# Reading a Designed Interface on the Chaperone Tir

Target, molecular chaperone Tir from an Alphaproteobacteria bacterium: MGHNGTGRRAVEMYDDLVTPKILNRDFLHTLYDAAYMECEQDGDGDSVITESGLKCIATLPSHQDAIHLAILFPLKENVPLQEKLECVNRINDRYIITRAAVTKDATLLLCDYYIFLNGGVSRKAIVLGTKKFIEVTRQAAEEYASDIIA

Starting binder, a minibinder of 82 residues: GEIKVKVIEKGDEVYISIKNKDLKEVKIKEIDEPIKDLEDVKIIEFKGNEVEIEVNSKKYKLIDKFADEENGIVMIVLRRKQ

Computed backbone of the complex, before any changes:
Amino acid sequence: MGHNGTGRRAVEMYDDLVTPKILNRDFLHTLYDAAYMECEQDGDGDSVITESGLKCIATLPSHQDAIHLAILFPLKENVPLQEKLECVNRINDRYIITRAAVTKDATLLLCDYYIFLNGGVSRKAIVLGTKKFIEVTRQAAEEYASDIIA
Amino acid sequence: GEIKVKVIEKGDEVYISIKNKDLKEVKIKEIDEPIKDLEDVKIIEFKGNEVEIEVNSKKYKLIDKFADEENGIVMIVLRRKQ
């Protein structure tokens, strides 16, 4: 705990964390690149990470207080909507780090997760949290969605 | 094995990452004496799963360190002191 009670120490710890004040698309890309992640910025400047055979896009909401991580899987045209929805329910029942949904036109499986930054988040938590999301999503898709993914 | 080092400077922050298949841990050794800028951070390699990095604590504050053990990557993040 240190000597605490001074505002200086609390401010220094907060300054070691990633907050909405310092977060932007270039910062995030730099962090992923520094972590040896295969990462490119797309036409909007958002980071597209390739890992474990998946592409994960990291985007920032308009107020930049979170990182939105998303992986999309194309779905087979010949699988009924009800079967797709049942797979989604099984993923959500089994896993907590990834949220699964079928898109409105039933052509894609969306798996996503948010890292909220308002209290500050370490660079470690962003990098390892992103890797965890990708790995959990890979496992969930392999376990429950292999028959519906194109 | 082969050791790869990446250094990225962004604003007042310096990201130092080391990749080696066997690497699982980074140990930071802070030193108080001023040295030339190129020698303010020095990598000392140990065989096995750990690397030691010396950092001039008068010039840099350590703001994060971590490992991605699955991929043999360690990273440290430093911020230049005023």

The site on the target is built mainly from helices. It offers acidic residues (D15, D16, D26, D33), basic ones (R123, K124, K131) and an apolar surface that includes F27, L31, A34, A35, V127 and L128. Loop residues N24, Y36 and S122 complete it. The binder meets this surface with strands 1, 2, 6 and 7. Every structure here is modelled, and every binding effect is a computed prediction, not a measurement.

Each mutant below is built on the best design so far, which at first is the starting binder.

1. The first mutant combines V5E, F66A, I73V and M75G. In the binder, V5 on strand 1 only grazes target Y36, F66 on strand 6 covers target K124 and V127, I73 on strand 7 touches Y36, and M75 on strand 7 lies against A34 and A35. The predicted effect is negative, and the starting binder remains the best design so far. A66 still reaches K124 and V73 still meets Y36, but G75 has no steady contact. Glycine has no side chain to cover the two alanines, which may be part of the cost.

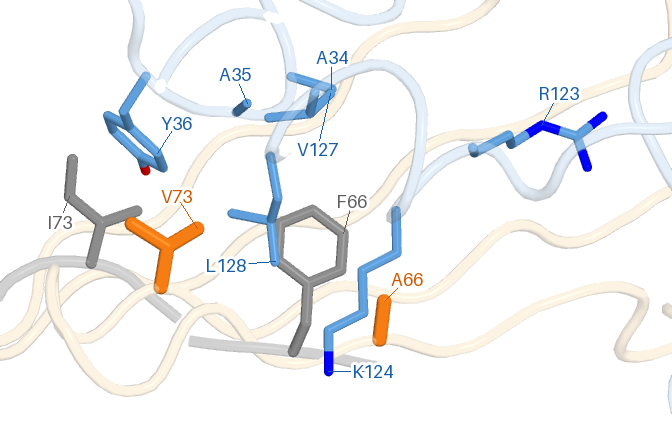
Edits F66A and I73V near target residues Y36, K124 and V127, with the old side chains in gray, the new ones in orange and the target's residues in blue. The close-ups each come from a single predicted structure, whose polar contacts are dashed; the text goes by what most predictions agree on, which may be fewer bonds.

2. The next mutant pairs K6V with D68Y. Binder K6, on strand 1, forms a salt bridge with target D33, hydrogen-bonds to that residue's backbone, and lies along Y36, to which its own backbone also bonds. Binder D68, on strand 6, forms a salt bridge with K131. The predicted effect is strongly negative, so neither edit is kept. V6 holds on to Y36 but loses D33, while Y68 rests on L128 and K131. Both edits remove a charge that had an opposite partner, a likely reason for the fall, though the two losses cannot be weighed separately.

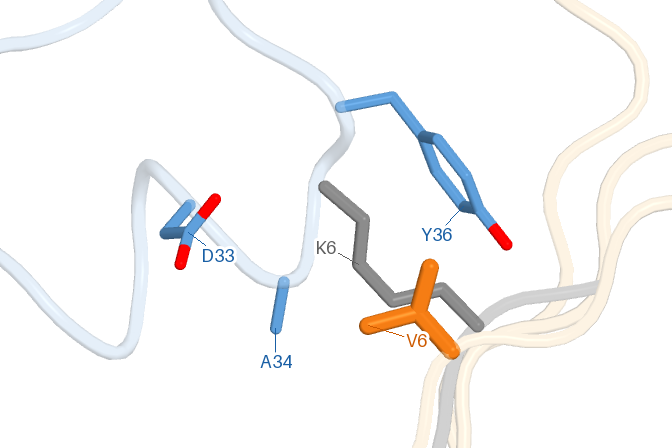
Edit K6V beside target residues D33, A34 and Y36.

3. Here A67L joins M75F. Binder A67, on strand 6, just brushes target L128, and M75 covers A34 and A35. The predicted effect is negative, and the best design so far is unchanged. F75 gains contact with L31 and R123, yet L67 finds no steady partner, and D68 no longer touches K131. More contact at position 75 does not bring a better prediction. The larger, stiffer ring may fit less well than methionine, but the contacts do not settle it.

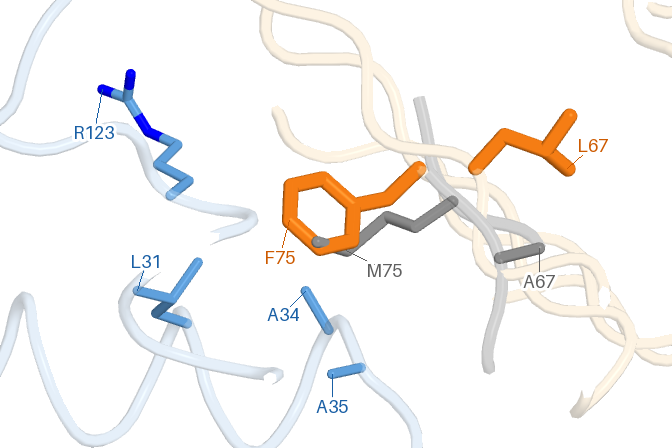
Edits M75F and A67L near target residues L31, A34, A35 and R123.

4. This mutant carries I63V and F66A. Binder I63, on strand 6, touches target D16, and F66 covers K124 and V127. The predicted effect is close to neutral, and the starting binder stays in place. V63 keeps D16; A66 keeps K124 but gives up V127. Nearby contacts rearrange, with D64 gaining a salt bridge to R123 as K61 loses its own to D16, and such exchanges may balance out. The result also suggests that F66A was not the main fault in the first mutant.

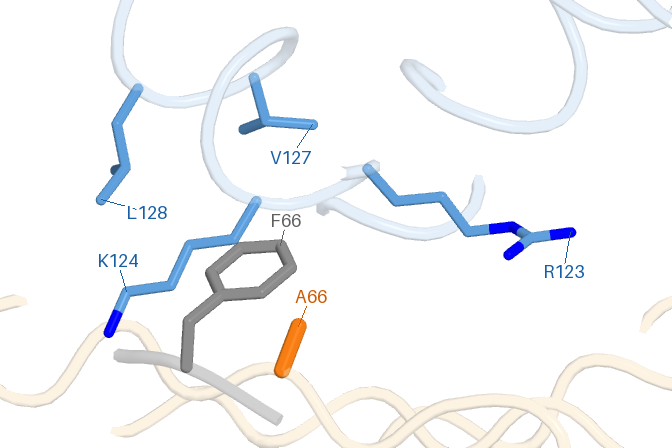
Edit F66A near target residues R123, K124, V127 and L128.

5. M75F returns, now with I8H. Binder I8, on strand 1, rests on target D33 and A34, and M75 on A34 and A35. The predicted effect is negative, and both edits are dropped. H8 leaves D33 for T30 while keeping A34, and F75 again adds L31. A polar histidine is probably a poorer match than isoleucine for the apolar A34, but phenylalanine at position 75 may share the blame.

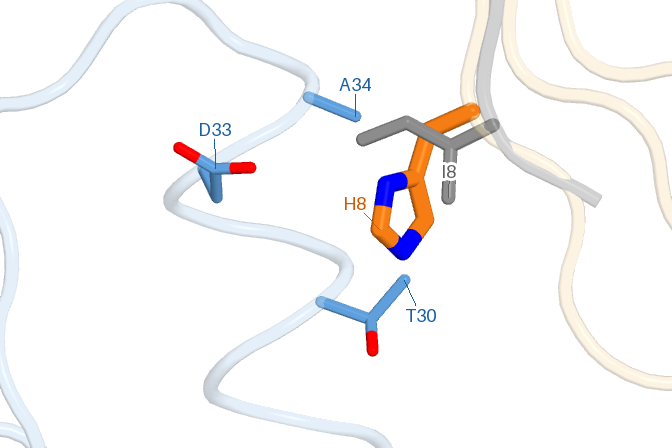
Edit I8H near target residues T30, D33 and A34.

6. Four edits come together: K4R, D64N, F66I and V77S. Binder K4 has only slight contact with target Y36. D64, on strand 6, hydrogen-bonds to the backbone of R123 and K124, F66 covers K124 and V127, and V77, on strand 7, touches R123. The predicted effect is strongly negative, and the best design so far stands. The model gives no trustworthy placement of this mutant on the target, so its new contacts cannot be read. D64N removes a negative charge close to two basic residues, one plausible contributor among four.

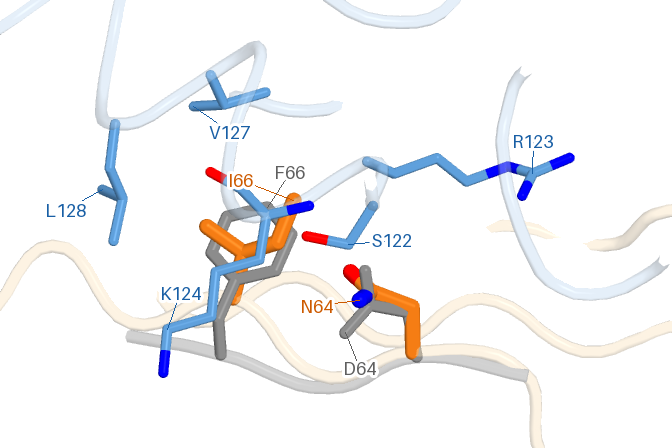
Edits F66I and D64N laid onto the earlier design's pose, near target residues S122, R123, K124 and V127.

7. This mutant has F66L and M75H. The old residues are familiar: binder F66 over target K124 and V127, and M75 over A34 and A35. The predicted effect is strongly negative, and neither edit is carried forward. Once more the binder's placement is too uncertain for contacts to be described. Histidine is more polar than methionine and so probably less suited to the two alanines, but the pair does not show which edit matters more.

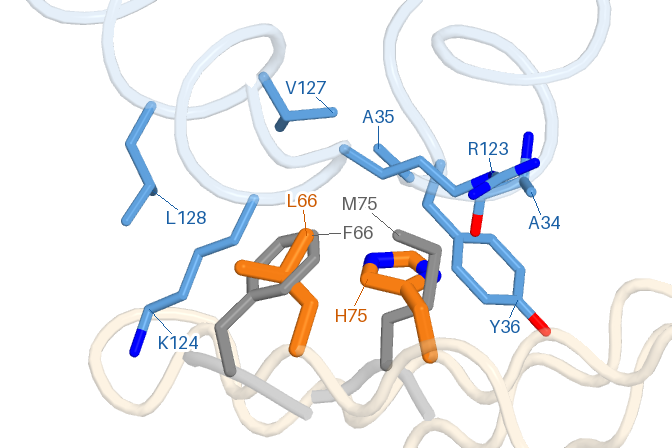
Edits F66L and M75H near target residues A34, A35, K124 and V127.

8. K19Y and K61R are tried together. Binder K19, on strand 2, lies against target Y36, while K61, on strand 6, forms a salt bridge with D16. The predicted effect is about neutral, and the best design so far does not change. Y19 still meets Y36, and R61 still pairs with D16. Arginine keeps the positive charge of lysine, which likely explains why position 61 accepts the exchange.

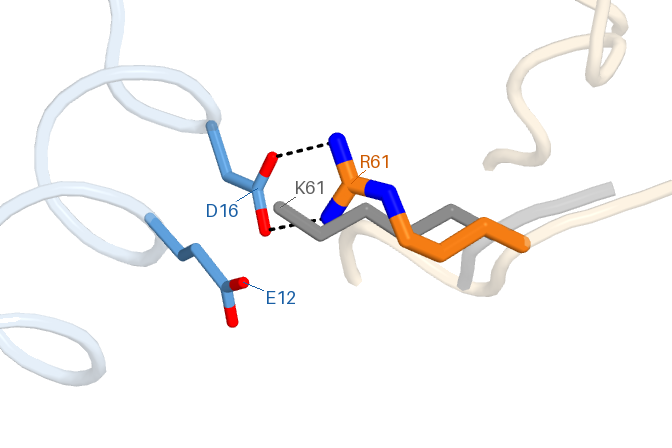
Edit K61R near target residues E12 and D16.

9. The edits are E13W, Y15H, I73A and V77F. On strand 2, binder E13 forms a salt bridge with target R123, and Y15 touches L31, A34 and R123 and hydrogen-bonds to R123. On strand 7, I73 meets Y36 and V77 meets R123. The predicted effect is negative, and all four are set aside. F77 spreads over L31, A34 and R123, and A73 keeps Y36, but W13 and H15 make only slight contact. Tryptophan has no charge to pair with R123, which may account for part of the loss.

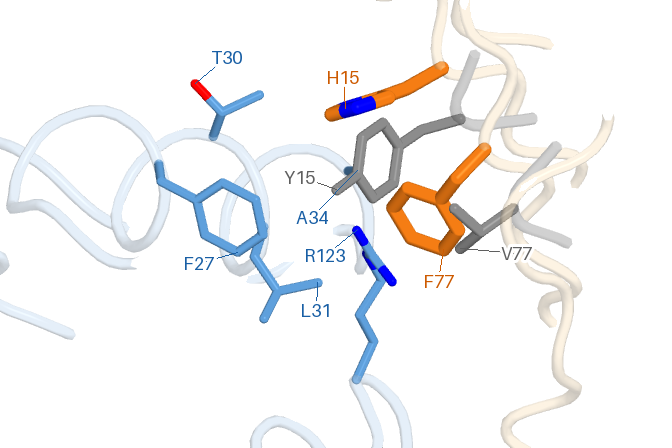
Edits Y15H and V77F near target residues T30, L31, A34 and R123.

10. Next come K6R, Y15Q, K19V and D64W. Binder K6 holds target D33 and Y36, Y15 holds L31, A34 and R123, K19 lies on Y36, and D64 bonds to the backbone of R123 and K124. The predicted effect is strongly negative, and the starting binder is still the best design so far. No reliable placement emerges, so the new contacts stay unknown. K6R at least preserves charge; Y15Q gives up an aromatic ring and D64W an acid, either of which could hurt.

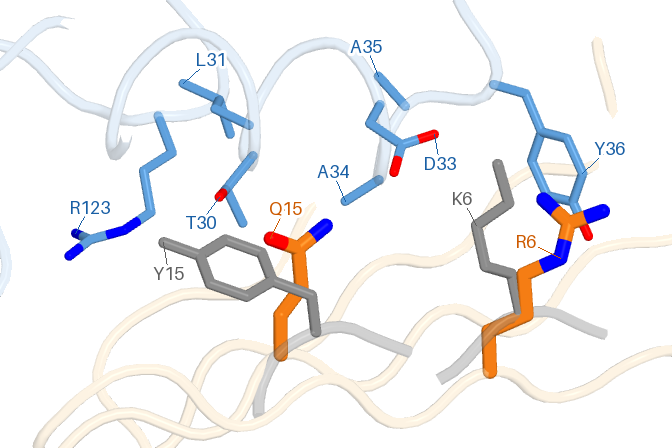
Edits Y15Q and K6R laid onto the earlier design's pose, near target residues L31, D33, Y36 and R123.

11. K6N is combined with R79K. Binder K6 forms its salt bridge with target D33; R79, on strand 7, hydrogen-bonds to the backbone of D15 and forms a salt bridge with D16, despite lying near the like-charged R123. The predicted effect is strongly negative, and both edits are rejected. N6 keeps Y36 but not D33, and K79 has only a faint contact with D15. Asparagine is neutral and cannot replace the lost salt bridge, a likely part of the cost.

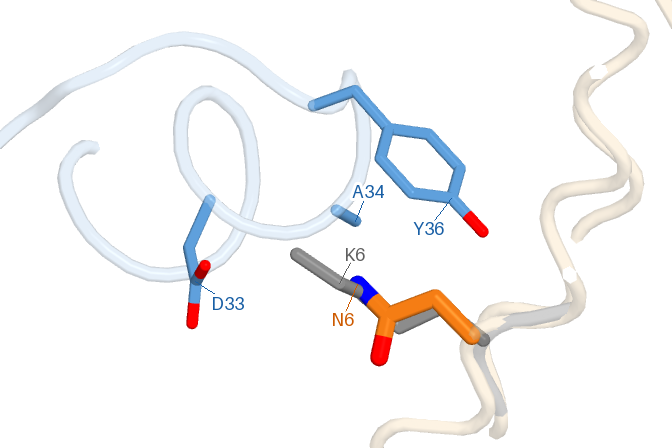
Edit K6N near target residues D33, A34 and Y36.

12. This mutant contains I18Q, I63V, F66M and R79M. Binder I18, on strand 2, only skims target Y36; I63 touches D16, F66 covers K124 and V127, and R79 holds D15 and D16. The predicted effect is strongly negative, leaving the best design so far as it was. The whole binder shifts on the target. M66 keeps both of its partners, but V63 has weak contact and M79 none that is steady. Methionine is uncharged and cannot pair with D16, probably one source of the loss.

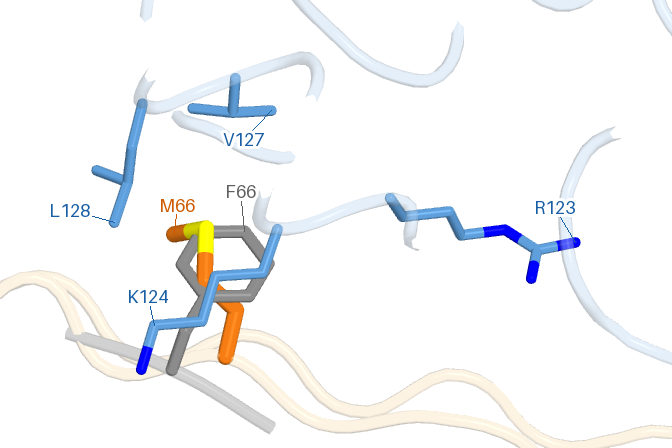
Edit F66M near target residues R123, K124, V127 and L128.

13. D64W and R79N are made together. Binder D64 bonds to the backbone of target R123 and K124, and R79 to the backbone of D15, with a salt bridge to D16. The predicted effect is strongly negative, and the starting binder is retained. The pose moves, W64 finds no steady partner, and N79 lies loosely near V11 and Y14. Each edit removes a charge from a spot where the target offers the opposite one, which fits the result without dividing the blame.

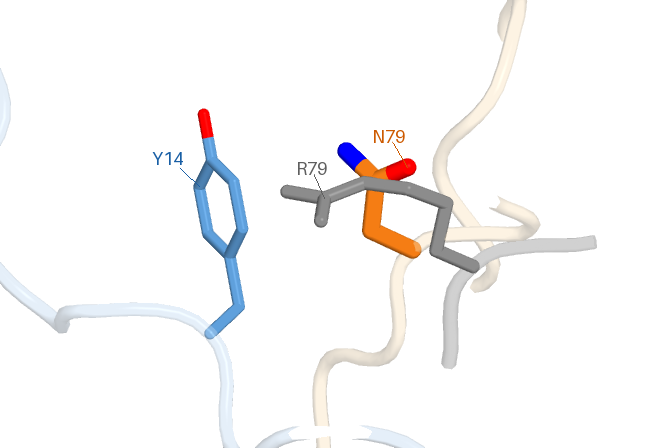
Edit R79N, with the old binder laid onto the new pose, near target residue Y14.

14. The pair is D64E and F66M. Binder D64 hydrogen-bonds to the backbone of target R123 and K124, and F66 covers K124 and V127. The predicted effect is positive, and both edits are carried forward in a new best design so far. E64 keeps the backbone bonds, adds a salt bridge with R123 and touches S122, R123 and K124. M66 keeps its partners and adds L128. Glutamate has the same charge as aspartate on a longer side chain, which may help it engage R123; how much F66M contributes is not isolated.

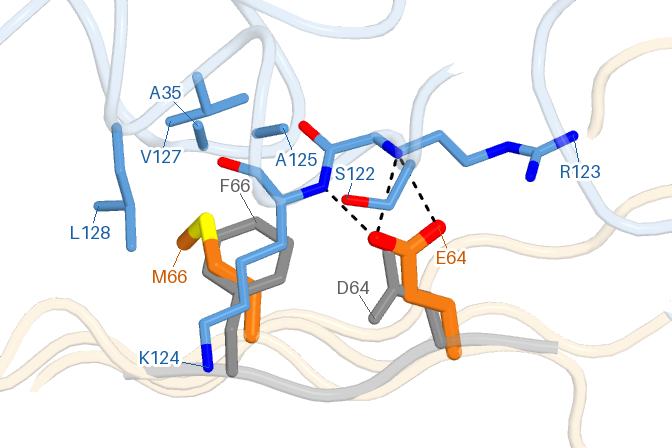
Edits D64E and F66M near target residues S122, R123, K124, V127 and L128.

15. On this new background, K61F is joined by V77I. Binder K61 forms a salt bridge with target D16, and V77 touches R123. The predicted effect is strongly negative, so E64 and M66 remain but the new edits do not. F61 turns to E12, I77 keeps R123, and the salt bridge between E64 and R123 disappears. Phenylalanine has no charge to offer D16, a probable reason, since K61R kept the charge and was tolerated.

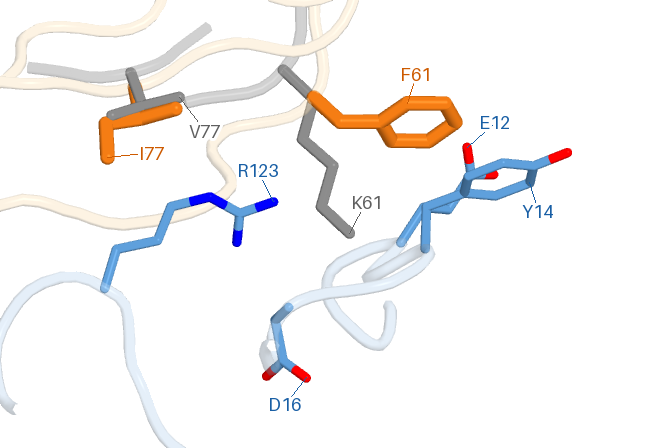
Edits K61F and V77I near target residues E12, Y14, D16 and R123.

16. Four edits follow: K10Y, G11K, S57K and A67D. Binder K10, on strand 1, touches target D26 and T30. G11 and S57, both in loops, have no steady contact, and A67 just brushes L128. The predicted effect is positive, and all four edits join the best design so far. Y10 keeps D26 and T30, adds F27 and hydrogen-bonds to N24. K11 and D67 make slight contact, and K57 none. An aromatic ring suits F27, so Y10 is the likeliest contributor, though no mutant tests it alone.

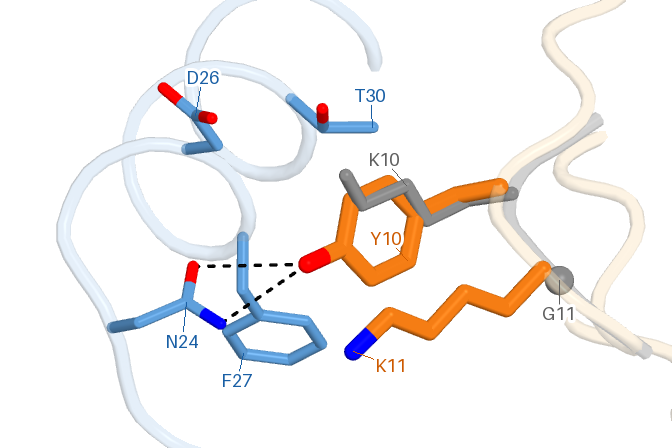
Edits K10Y and G11K near target residues N24, D26, F27 and T30.

17. The last mutant brings V5L, E64L, K65R and M66Q. Binder V5 grazes target Y36, E64 holds S122, R123 and K124, K65 lightly touches K124, and M66 covers K124 and V127. The predicted effect is strongly negative, and none of the four is kept. The pose shifts; L5 gains a backbone bond to Y36, but positions 64, 65 and 66 lose steady contact. Leucine lacks the charge that E64 offers R123, a likely part of the failure.

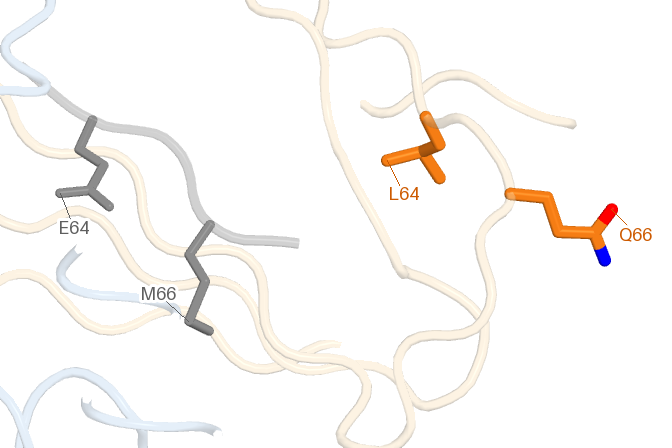
Edits E64L and M66Q, with the old binder laid onto the new pose and no target residue drawn.

The overall best is therefore the design from the sixteenth mutant, with K10Y, G11K, S57K, D64E, F66M and A67D. Its predicted effect relative to the starting binder is strongly positive, and its modelled interface is confident.

Final binder: GEIKVKVIEYKDEVYISIKNKDLKEVKIKEIDEPIKDLEDVKIIEFKGNEVEIEVNKKKYKLIEKMDDEENGIVMIVLRRKQ

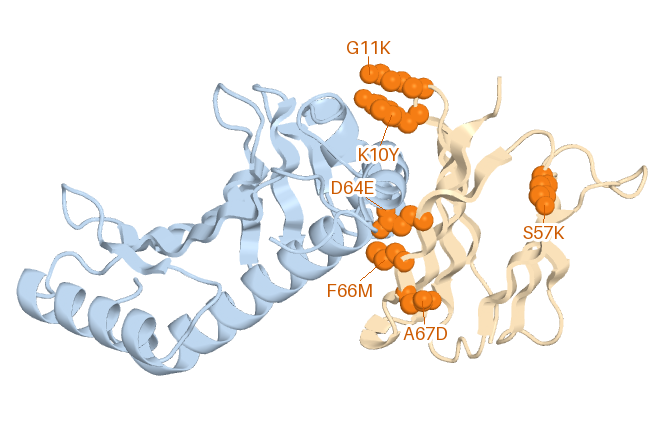
The whole final complex, with the target in pale blue, the binder in pale orange and the side chains that differ from the start as orange spheres.

## What this target wants from a binder

The predictions favor a binder that answers the target's charges. Binder position 6 favors lysine facing D33: valine, asparagine and even arginine all appear in strongly negative mutants, always with other edits. Position 79 favors arginine near D15 and D16; lysine, methionine and asparagine fare badly there, again in company. Position 61 needs a positive charge for D16, since arginine is tolerated and phenylalanine is not favored.

Facing R123 and K124, position 64 favors an acid, and glutamate looks better than aspartate. Asparagine, tryptophan and leucine there all belong to strongly negative mutants. Acids at 13 and 68, facing R123 and K131, also look worth keeping, on thinner evidence.

Between the charges, the side chains should fit the apolar surface. Position 75 favors methionine over glycine, histidine or phenylalanine, and position 8 probably favors isoleucine over histidine. Tyrosine looks useful at 15 and, near F27, at 10. Position 66 is more forgiving: alanine was nearly neutral beside I63V, and methionine is part of the best design.

What to avoid, then, is removing a paired charge, or adding bulk simply to gain contact. Most edits were tested in groups, so these preferences are best treated as predictions to test one at a time.